# Antibody Fv mutations at the surface of a ThiS family protein

The target, a ThiS family protein: MIKVKLYAEYRDMLGKNEIDVPCEQMTFKEIIEYISSNYKKEFLNAAIQNGKINEYMLAMVDDKMIMSIEETIKSGEILKILATAHGG

The starting Fv: VH: EVQLVESGGGLVQPGRSLRLSCTASGFTFSSYLMDWVRQAPGKGLEWVAEIANIRGTIHTEYAESVKGRFTISRDDSKSIVYLQMNSLRTEDTALYYCTRLSLYISGGLFYPYMDVWGKGTTVTVSS VL: DIQMTQSPSSVSASVGDRVTITCRASQSSGDNLNWYQQKPGKAPKLLIYKADTLESGVPSRFSGSGSGTDFTLTISSLQPEDFASYFCQQNILFSATFGGGTKVEME

The predicted pose of the binder on its target:
Amino acid sequence: MIKVKLYAEYRDMLGKNEIDVPCEQMTFKEIIEYISSNYKKEFLNAAIQNGKINEYMLAMVDDKMIMSIEETIKSGEILKILATAHGG
Amino acid sequence: EVQLVESGGGLVQPGRSLRLSCTASGFTFSSYLMDWVRQAPGKGLEWVAEIANIRGTIHTEYAESVKGRFTISRDDSKSIVYLQMNSLRTEDTALYYCTRLSLYISGGLFYPYMDVWGKGTTVTVSS
Amino acid sequence: DIQMTQSPSSVSASVGDRVTITCRASQSSGDNLNWYQQKPGKAPKLLIYKADTLESGVPSRFSGSGSGTDFTLTISSLQPEDFASYFCQQNILFSATFGGGTKVEME
């Protein structure tokens, strides 16, 4: 089980503080696709642009930043999805 | 004491290359993103490049004005960040600063800022 | 993609004056805005991050305010050591944009 903690606009968009992804491991891209398919399809474009993590997003695993959509996250790890302060 | 010391600046002709170095001390270098910022004579500050070592993978990004000509790199075992500058142009003439990027996180938001700056090294590109 | 417009480009002031510098972002940044001071012949130094949070060691006469697109740096009573250039910055990881700067000089 991979736990995804959502913050800021991503929490508002998905209506959830966290989502459990039932897998032993997935890439960041695969996790985003899972959430998009099962919760809200708009999340895919909010998280990934032009093959990269959206410039307004900070993705962290166990308090370490990730920058690649191909980064592997394993069961027992916590993926945190934070935002740049923006909007009014 | 946290310090950044740049070196490698000089006078070069257009079209030539130069490599800048920035030696860091007083902090865990591998834990920080590092940047180059330049300042042309009498002008403001311009961001040039940023580098991170994230879980063993190097990530870089460049300002459009230098993309394809400049390469940022780092040697974490020596606490050094480099800027390889190829195909230099007169508009690259500037004082080049090495900076450390820190990240404040609160309430699910992140705030990057440059909290440590070196003294800079001067690059002059002239015939 | 964000442009930072800073004004004025320069201001002449005397010790004891209240000095106000503005910075406008081309799109809203919430409270994600930094201020740097650069004294003549010196490297820039961080003053304020997150629009209004003073870096350690920065005198309380400096204050920042604003959110969204309009931001202000205020020096409540100018001191001799405050004659310098000031730059706003928006920074998102792997992309940073500075304002054009404001030079505060002795009248």
């Amino acid at each position: 089980m991979i736990k995804v903690k959502l913050y800021a606009e991503y929490r508002d968009m998905l209506g959830k503080n966290e989502i459990d992804v039932p897998c032993e491991q997935m890439t960041f891209k695969e996790i985003i696709e899972y959430i998009s398919s099962n919760y809200k399809k708009e999340f895919l474009n909010a998280a990934i642009q032009n093959g990269k993590i959206n410039e307004y997003m900070l993705a962290m695993v166990d308090d370490k930043m990730i920058m690649s959509i191909e980064e592997t996250i394993k069961s027992g790890e916590i993926l945190k999805i934070l935002a740049t302060a923006h909007g009014g | 004491e946290v310090q950044l010391v740049e070196s490698g600046g000089g006078l070069v002709q257009p079209g030539r290359s130069l490599r800048l170095s920035c030696t860091a001390s007083g902090f865990t270098f591998s834990s920080y993103l590092m940047d180059w910022v330049r300042q042309a004579p009498g002008k403001g500050l311009e961001w040039v490049a940023e580098i991170a070592n994230i879980r063993g993978t190097i990530h870089t990004e460049y300002a459009e004005s230098v993309k394809g000509r400049f390469t940022i790199s780092r040697d974490d075992s020596k606490s050094i960040v480099y800027l390889q500058m190829n195909s230099l142009r007169t508009e690259d003439t500037a004082l080049y600063y090495c900076t450390r990027l820190s990240l404040y996180i609160s309430g699910g938001l992140f705030y990057p800022y440059m909290d440590v700056w070196g003294k800079g090294t001067t690059v002059t590109v002239s015939s | 993609d964000i442009q930072m417009t800073q004004s004025p480009s320069s201001v002449s002031a005397s010790v004891g004056d209240r000095v106000t510098i503005t910075c406008r972002a081309s799109q809203s940044s919430g409270d994600n805005l930094n201020w740097y001071q650069q004294k003549p012949g010196k490297a820039p130094k961080l003053l304020i991050y997150k629009a209004d949070t003073l870096e350690s060691g920065v005198p309380s006469r400096f204050s920042g305010s604003g959110s969204g697109t309009d931001f202000t740096l205020t020096i409540s009573s100018l001191q001799p050591e405050d004659f310098a250039s000031y730059f706003c910055q928006q920074n998102i990881l792997f992309s940073a944009t500075f304002g054009g700067g404001t030079k505060v000089e002795m009248e």

The site centers on target strand residues M57, L58 and A83, flanked by a loop carrying M65 and M67 and by the tail, T84 to G88. In the starting Fv, CDR-H3 pairs its backbone with target A83, CDR-H2 and CDR-L3 cover the loop methionines, and CDR-L1 meets the tail.

Binder residues are marked VH or VL and numbered sequentially along each chain. Each mutant is compared with the parent sequence, the best design up to that point. All structures and binding outcomes here are predicted, not measured.

## 1. VL S29I + I92N

VL S29 grazes the target's tail, while VL I92 rests against target E55, Y56 and T84. What happens when both change?

Predicted affinity increases, and this mutant becomes the parent sequence. VL I29 and N92 both contact target H86, and VL N92 hydrogen-bonds to target T84 and the E55 backbone. An amide may suit this polar patch, but neither mutation can be credited separately.

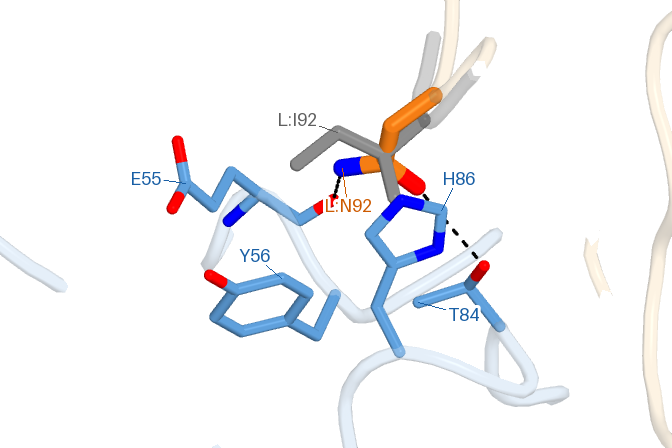
VL I92N beside target E55, Y56, T84 and H86, with the old side chain gray, the new one orange and target residues blue. Only one of the repeated predictions is pictured each time, with dashes for its possible hydrogen bonds; the text counts only contacts that most of the models share.

## 2. VH R55W

VH R55 touches target V61 and forms salt bridges with target E71 and E77. How does tryptophan compare?

The mutant is predicted to bind far worse. No reliable pose emerges, though losing a positive charge beside two glutamates is a plausible cause.

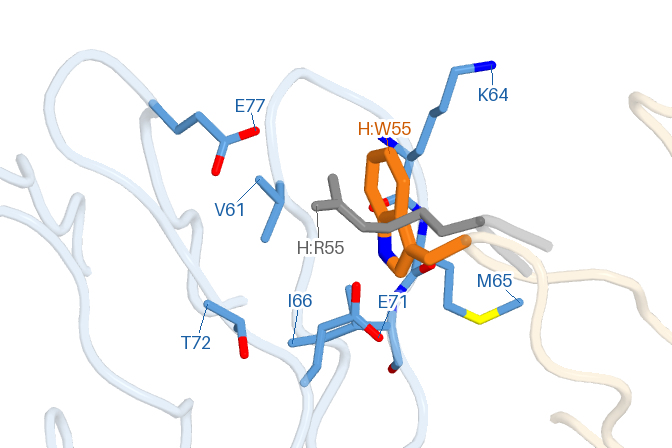
VH R55W, laid onto the parent pose, near target V61, E71 and E77.

## 3. VH R55M

What if flexible, neutral methionine replaces that arginine beside target E71 and E77?

Predicted affinity decreases sharply. In a different pose, VH M55 contacts target T84 and bonds backbone to backbone with target A85, while VH L33 leaves target M65. The salt bridges may help hold the Fv in position.

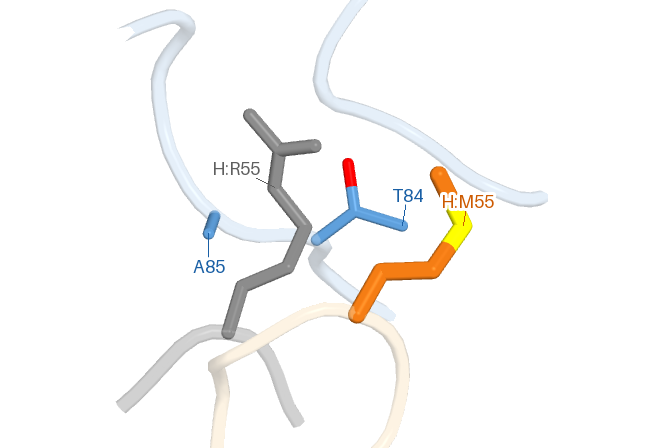
VH R55M near target T84 and A85, with the old binder laid onto the new pose.

## 4. VL N91Q

VL N91 only brushes target H86. What does a longer amide do?

The mutant underperforms in silico. VL Q91 finds no consistent partner, and VL I29, N32 and Q90 lose contacts with target H86, although VL S28 and N32 gain others along the tail. The cost seems indirect, arising from rearranged neighbors.

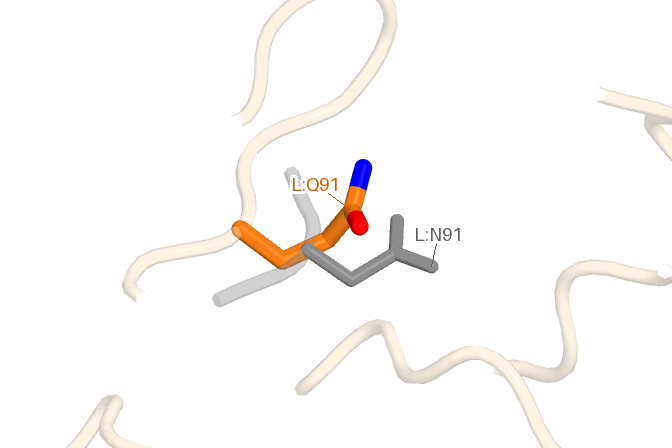
VL N91Q, with no target residue near enough to draw.

## 5. VH F110I + VL N32R

VH F110 lies against target M57, L58, A83 and T84 and bonds to the A83 backbone; VL N32 hydrogen-bonds to target T84 and H86. How does replacing both turn out?

The pair is computed to be strongly unfavorable, and its placement is uncertain. Reduced hydrophobic coverage, disrupted hydrogen bonds or both could be responsible.

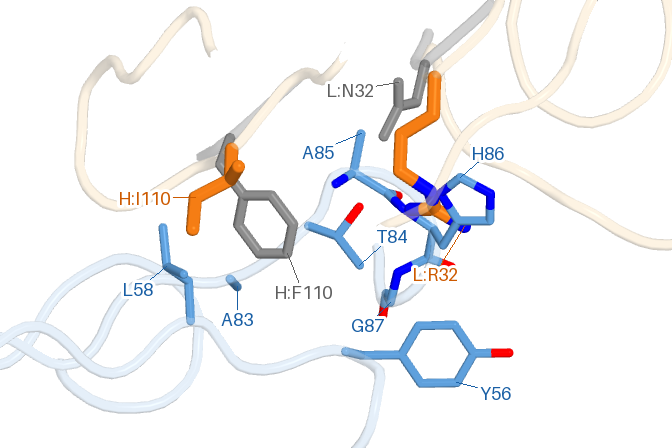
VH F110I + VL N32R, overlaid on the parent pose, near target L58, A83, T84 and H86.

## 6. VH Y111W

VH Y111 touches target A85. What follows from a larger ring system?

Predicted affinity decreases greatly, with no dependable model of the complex. The indole may be too bulky beside the tail.

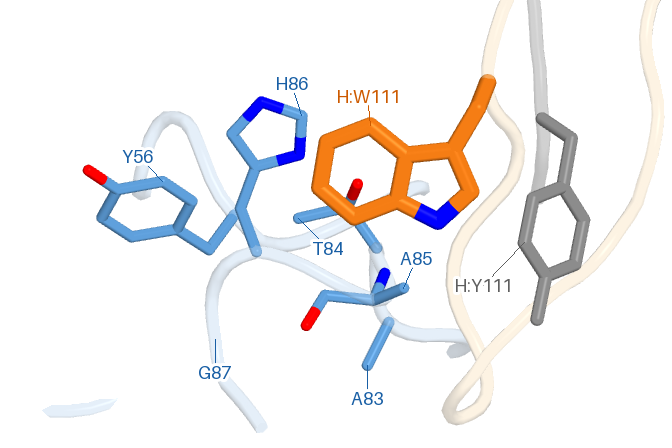
VH Y111W, placed in the parent pose, beside target Y56 and A83 to G87.

## 7. VH R55D

What does reversing the charge do where VH R55 pairs with target E71 and E77?

The mutant is predicted to bind worse, though by less than the tryptophan and methionine versions. VH D55 forms a salt bridge with target K64, which may partly offset losing the glutamate partners.

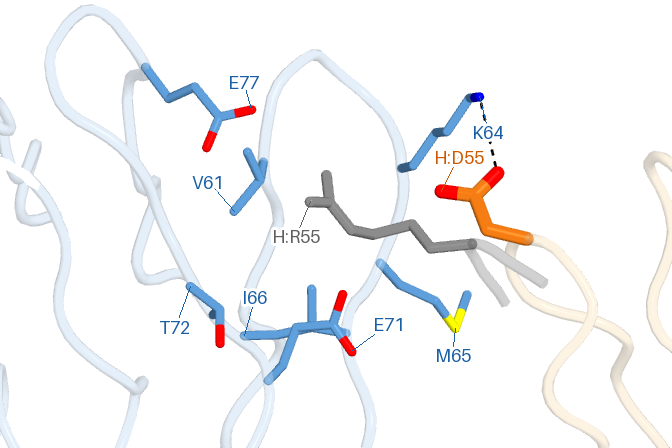
VH R55D among target V61, K64, E71 and E77.

## 8. VL N92E

VL N92 hydrogen-bonds to target T84 and the E55 backbone. How does glutamate fare here?

It underperforms badly in silico, leaving the contacts uncertain. A carboxylate cannot donate hydrogen bonds as an amide does, and target E55 may repel it.

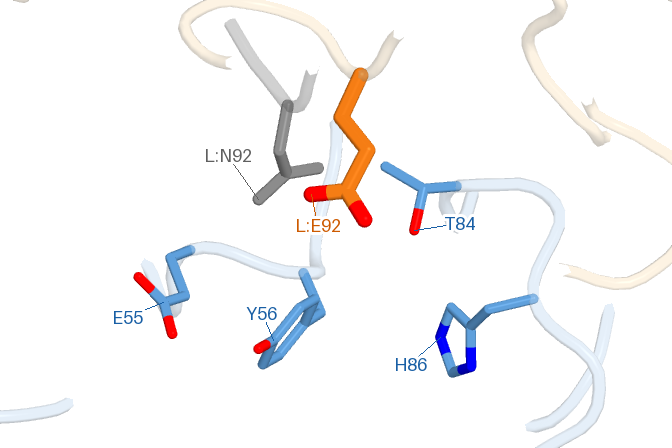
VL N92E beside target E55, Y56, T84 and H86.

## 9. VH G108F

VH G108 makes a backbone hydrogen bond with target A83. What does adding an aromatic side chain do?

The mutation is computed to be highly unfavorable. The pose is unresolved, but such close backbone pairing may leave no room for a ring.

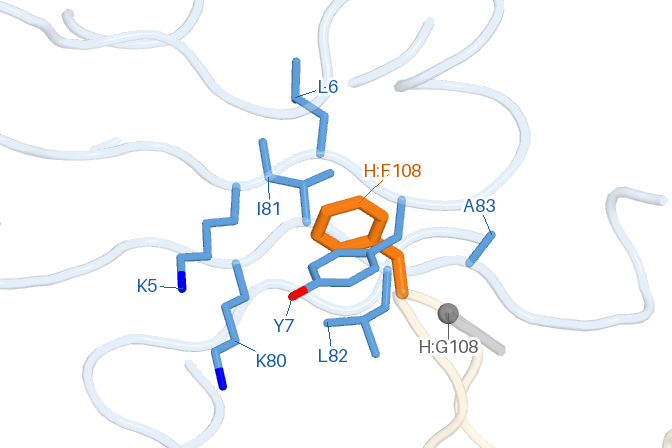
VH G108F, laid onto the parent pose, near target Y7, L82 and A83.

## 10. VL G30K + N92E

VL G30 skims target A85 and H86, while VL N92 bonds to target E55 and T84. What comes of introducing two opposite charges?

The mutant is predicted to bind far worse and cannot be placed reliably. VL N92E was already costly alone; lysine does not rescue it, and its own effect is unknown.

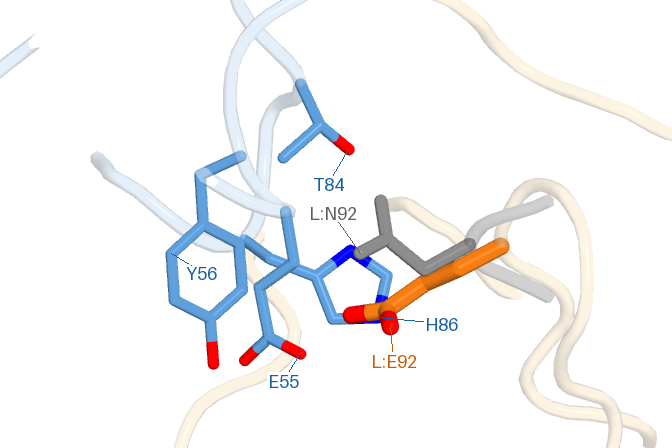
VL N92E, overlaid on the parent pose, near target E55, Y56, T84 and H86.

## 11. VH L33E

VH L33 sits against target M65. How does an acidic side chain compare?

Predicted affinity decreases steeply. VH E33 still touches target M65, but VL contacts with target T84 and H86 are lost. Burying a charge against methionine probably carries a desolvation cost.

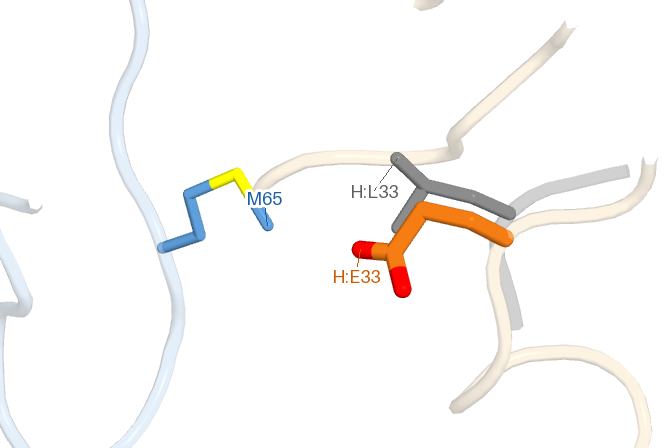
VH L33E next to target M65.

## 12. VH Y113S + VL N92E

VH Y113 has no persistent target partner, whereas VL N92 bonds to target E55 and T84. What happens when they change together?

The mutant underperforms by a wide margin in silico, without a trustworthy pose. VL N92E could account for this alone, so little can be concluded about the serine.

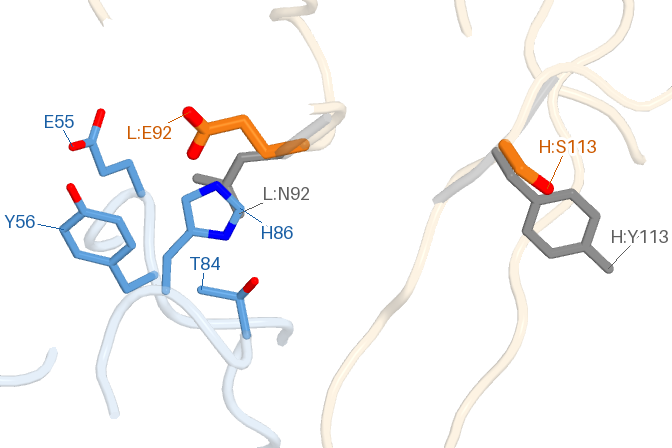
VH Y113S + VL N92E, placed in the parent pose, with target E55, Y56, T84 and H86.

## 13. VH L109Y

VH L109 contacts target A83. What does tyrosine do in its place?

The mutation is computed to be favorable and joins the parent sequence. VH Y109 keeps target A83 and also reaches target A8, T84 and A85. Its broad ring probably covers these small residues more fully.

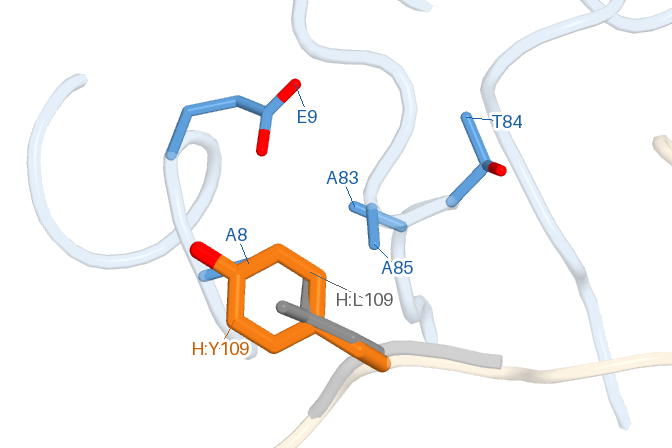
VH L109Y with target A8, E9, A83, T84 and A85.

## 14. VH G108K

VH G108 still pairs with the backbone of target A83. How does a flexible, charged side chain fare?

The mutant is predicted to bind much worse, and its pose is unclear. Lysine and phenylalanine differ widely in chemistry, so their similar outcomes suggest a need for glycine's small size or backbone freedom.

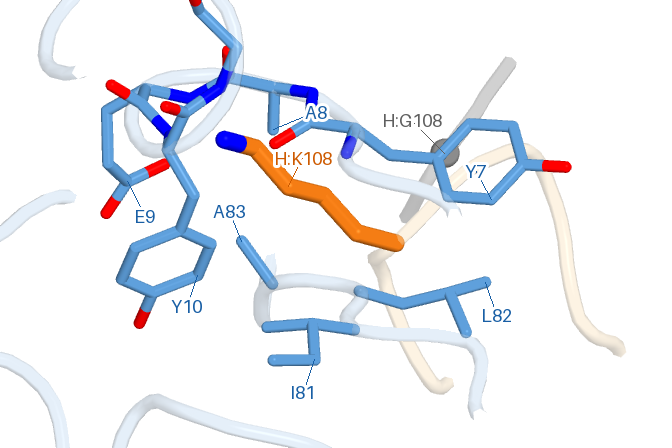
VH G108K, laid onto the parent pose, near target Y7 to R11 and A83.

## 15. VL G30Y + N32Y

VL G30 now makes a backbone hydrogen bond with target A85, and VL N32 bonds to target T84 and H86. What do two tyrosines do here?

Together they are computed to be very unfavorable. No convincing pose is found; either ring might crowd the tail or disrupt its hydrogen bonds.

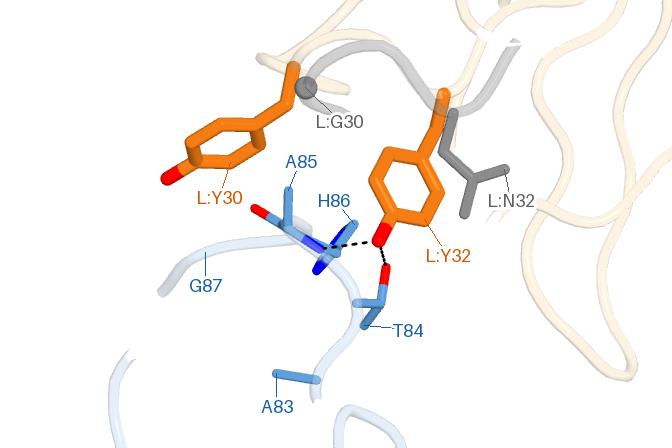
VL G30Y + N32Y along target A83 to G87.

## 16. VH I54L

VH I54 lies against target M65, I66 and M67. What does moving its branch point do?

The mutant outperforms the parent sequence in silico and replaces it. VH L54 keeps both methionines but releases target I66, while VH R55 gains contact with target K64. Leucine may fit the loop better, though the contacts do not clearly explain the gain.

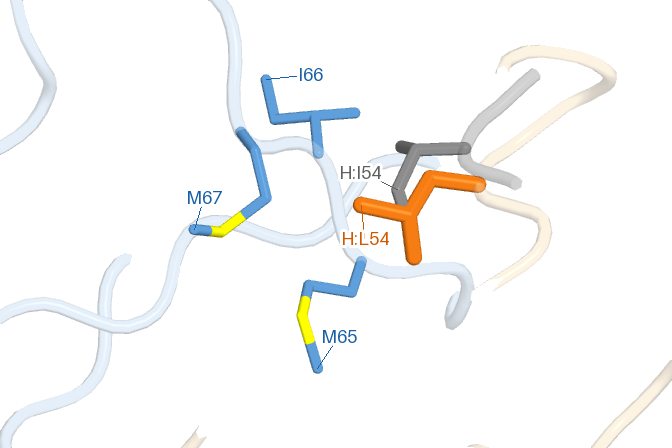
VH I54L beside target M65, I66 and M67.

## What this target wants from a binder

The best design carries VL S29I + I92N and VH I54L + L109Y. It is predicted to bind far better than the start, with a confidently modelled interface.

Its sequence: VH: EVQLVESGGGLVQPGRSLRLSCTASGFTFSSYLMDWVRQAPGKGLEWVAEIANLRGTIHTEYAESVKGRFTISRDDSKSIVYLQMNSLRTEDTALYYCTRLSLYISGGYFYPYMDVWGKGTTVTVSS VL: DIQMTQSPSSVSASVGDRVTITCRASQSIGDNLNWYQQKPGKAPKLLIYKADTLESGVPSRFSGSGSGTDFTLTISSLQPEDFASYFCQQNNLFSATFGGGTKVEME

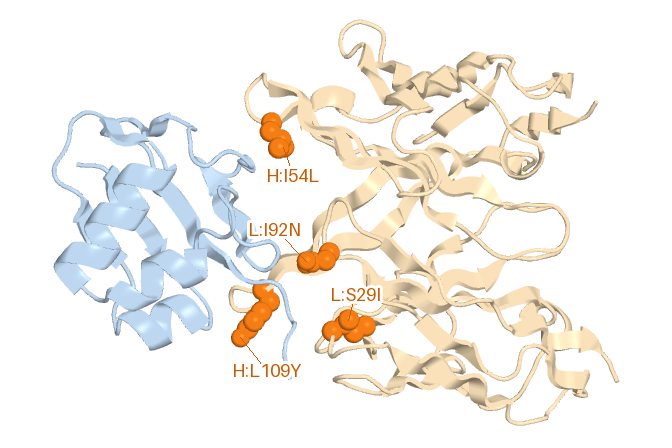
The whole final complex, with the target pale blue, the binder pale orange and side chains that differ from the start as orange spheres.

At the center, the predictions favor backbone pairing with target A83 through VH G108 and F110. Glycine suits VH 108, followed by tyrosine, phenylalanine and tyrosine at VH 109 to 111, covering target A8, M57, L58 and A83 to A85.

Around target M65 and M67, they favor largely nonpolar contacts from VH L33, L54 and H59 and VL L93 and F94. Next door, arginine at VH 55 supplies the charge that complements target E71 and E77.

Along the tail, they favor compact hydrogen-bonding residues: VL G30, N32 and N92, the last introduced only together with VL I29.

The predictions argue against bulk at VH 108, tryptophan at VH 111, acidic side chains at VH 33 or VL 92, a longer amide at VL 91, and giving up the positive charge at VH 55.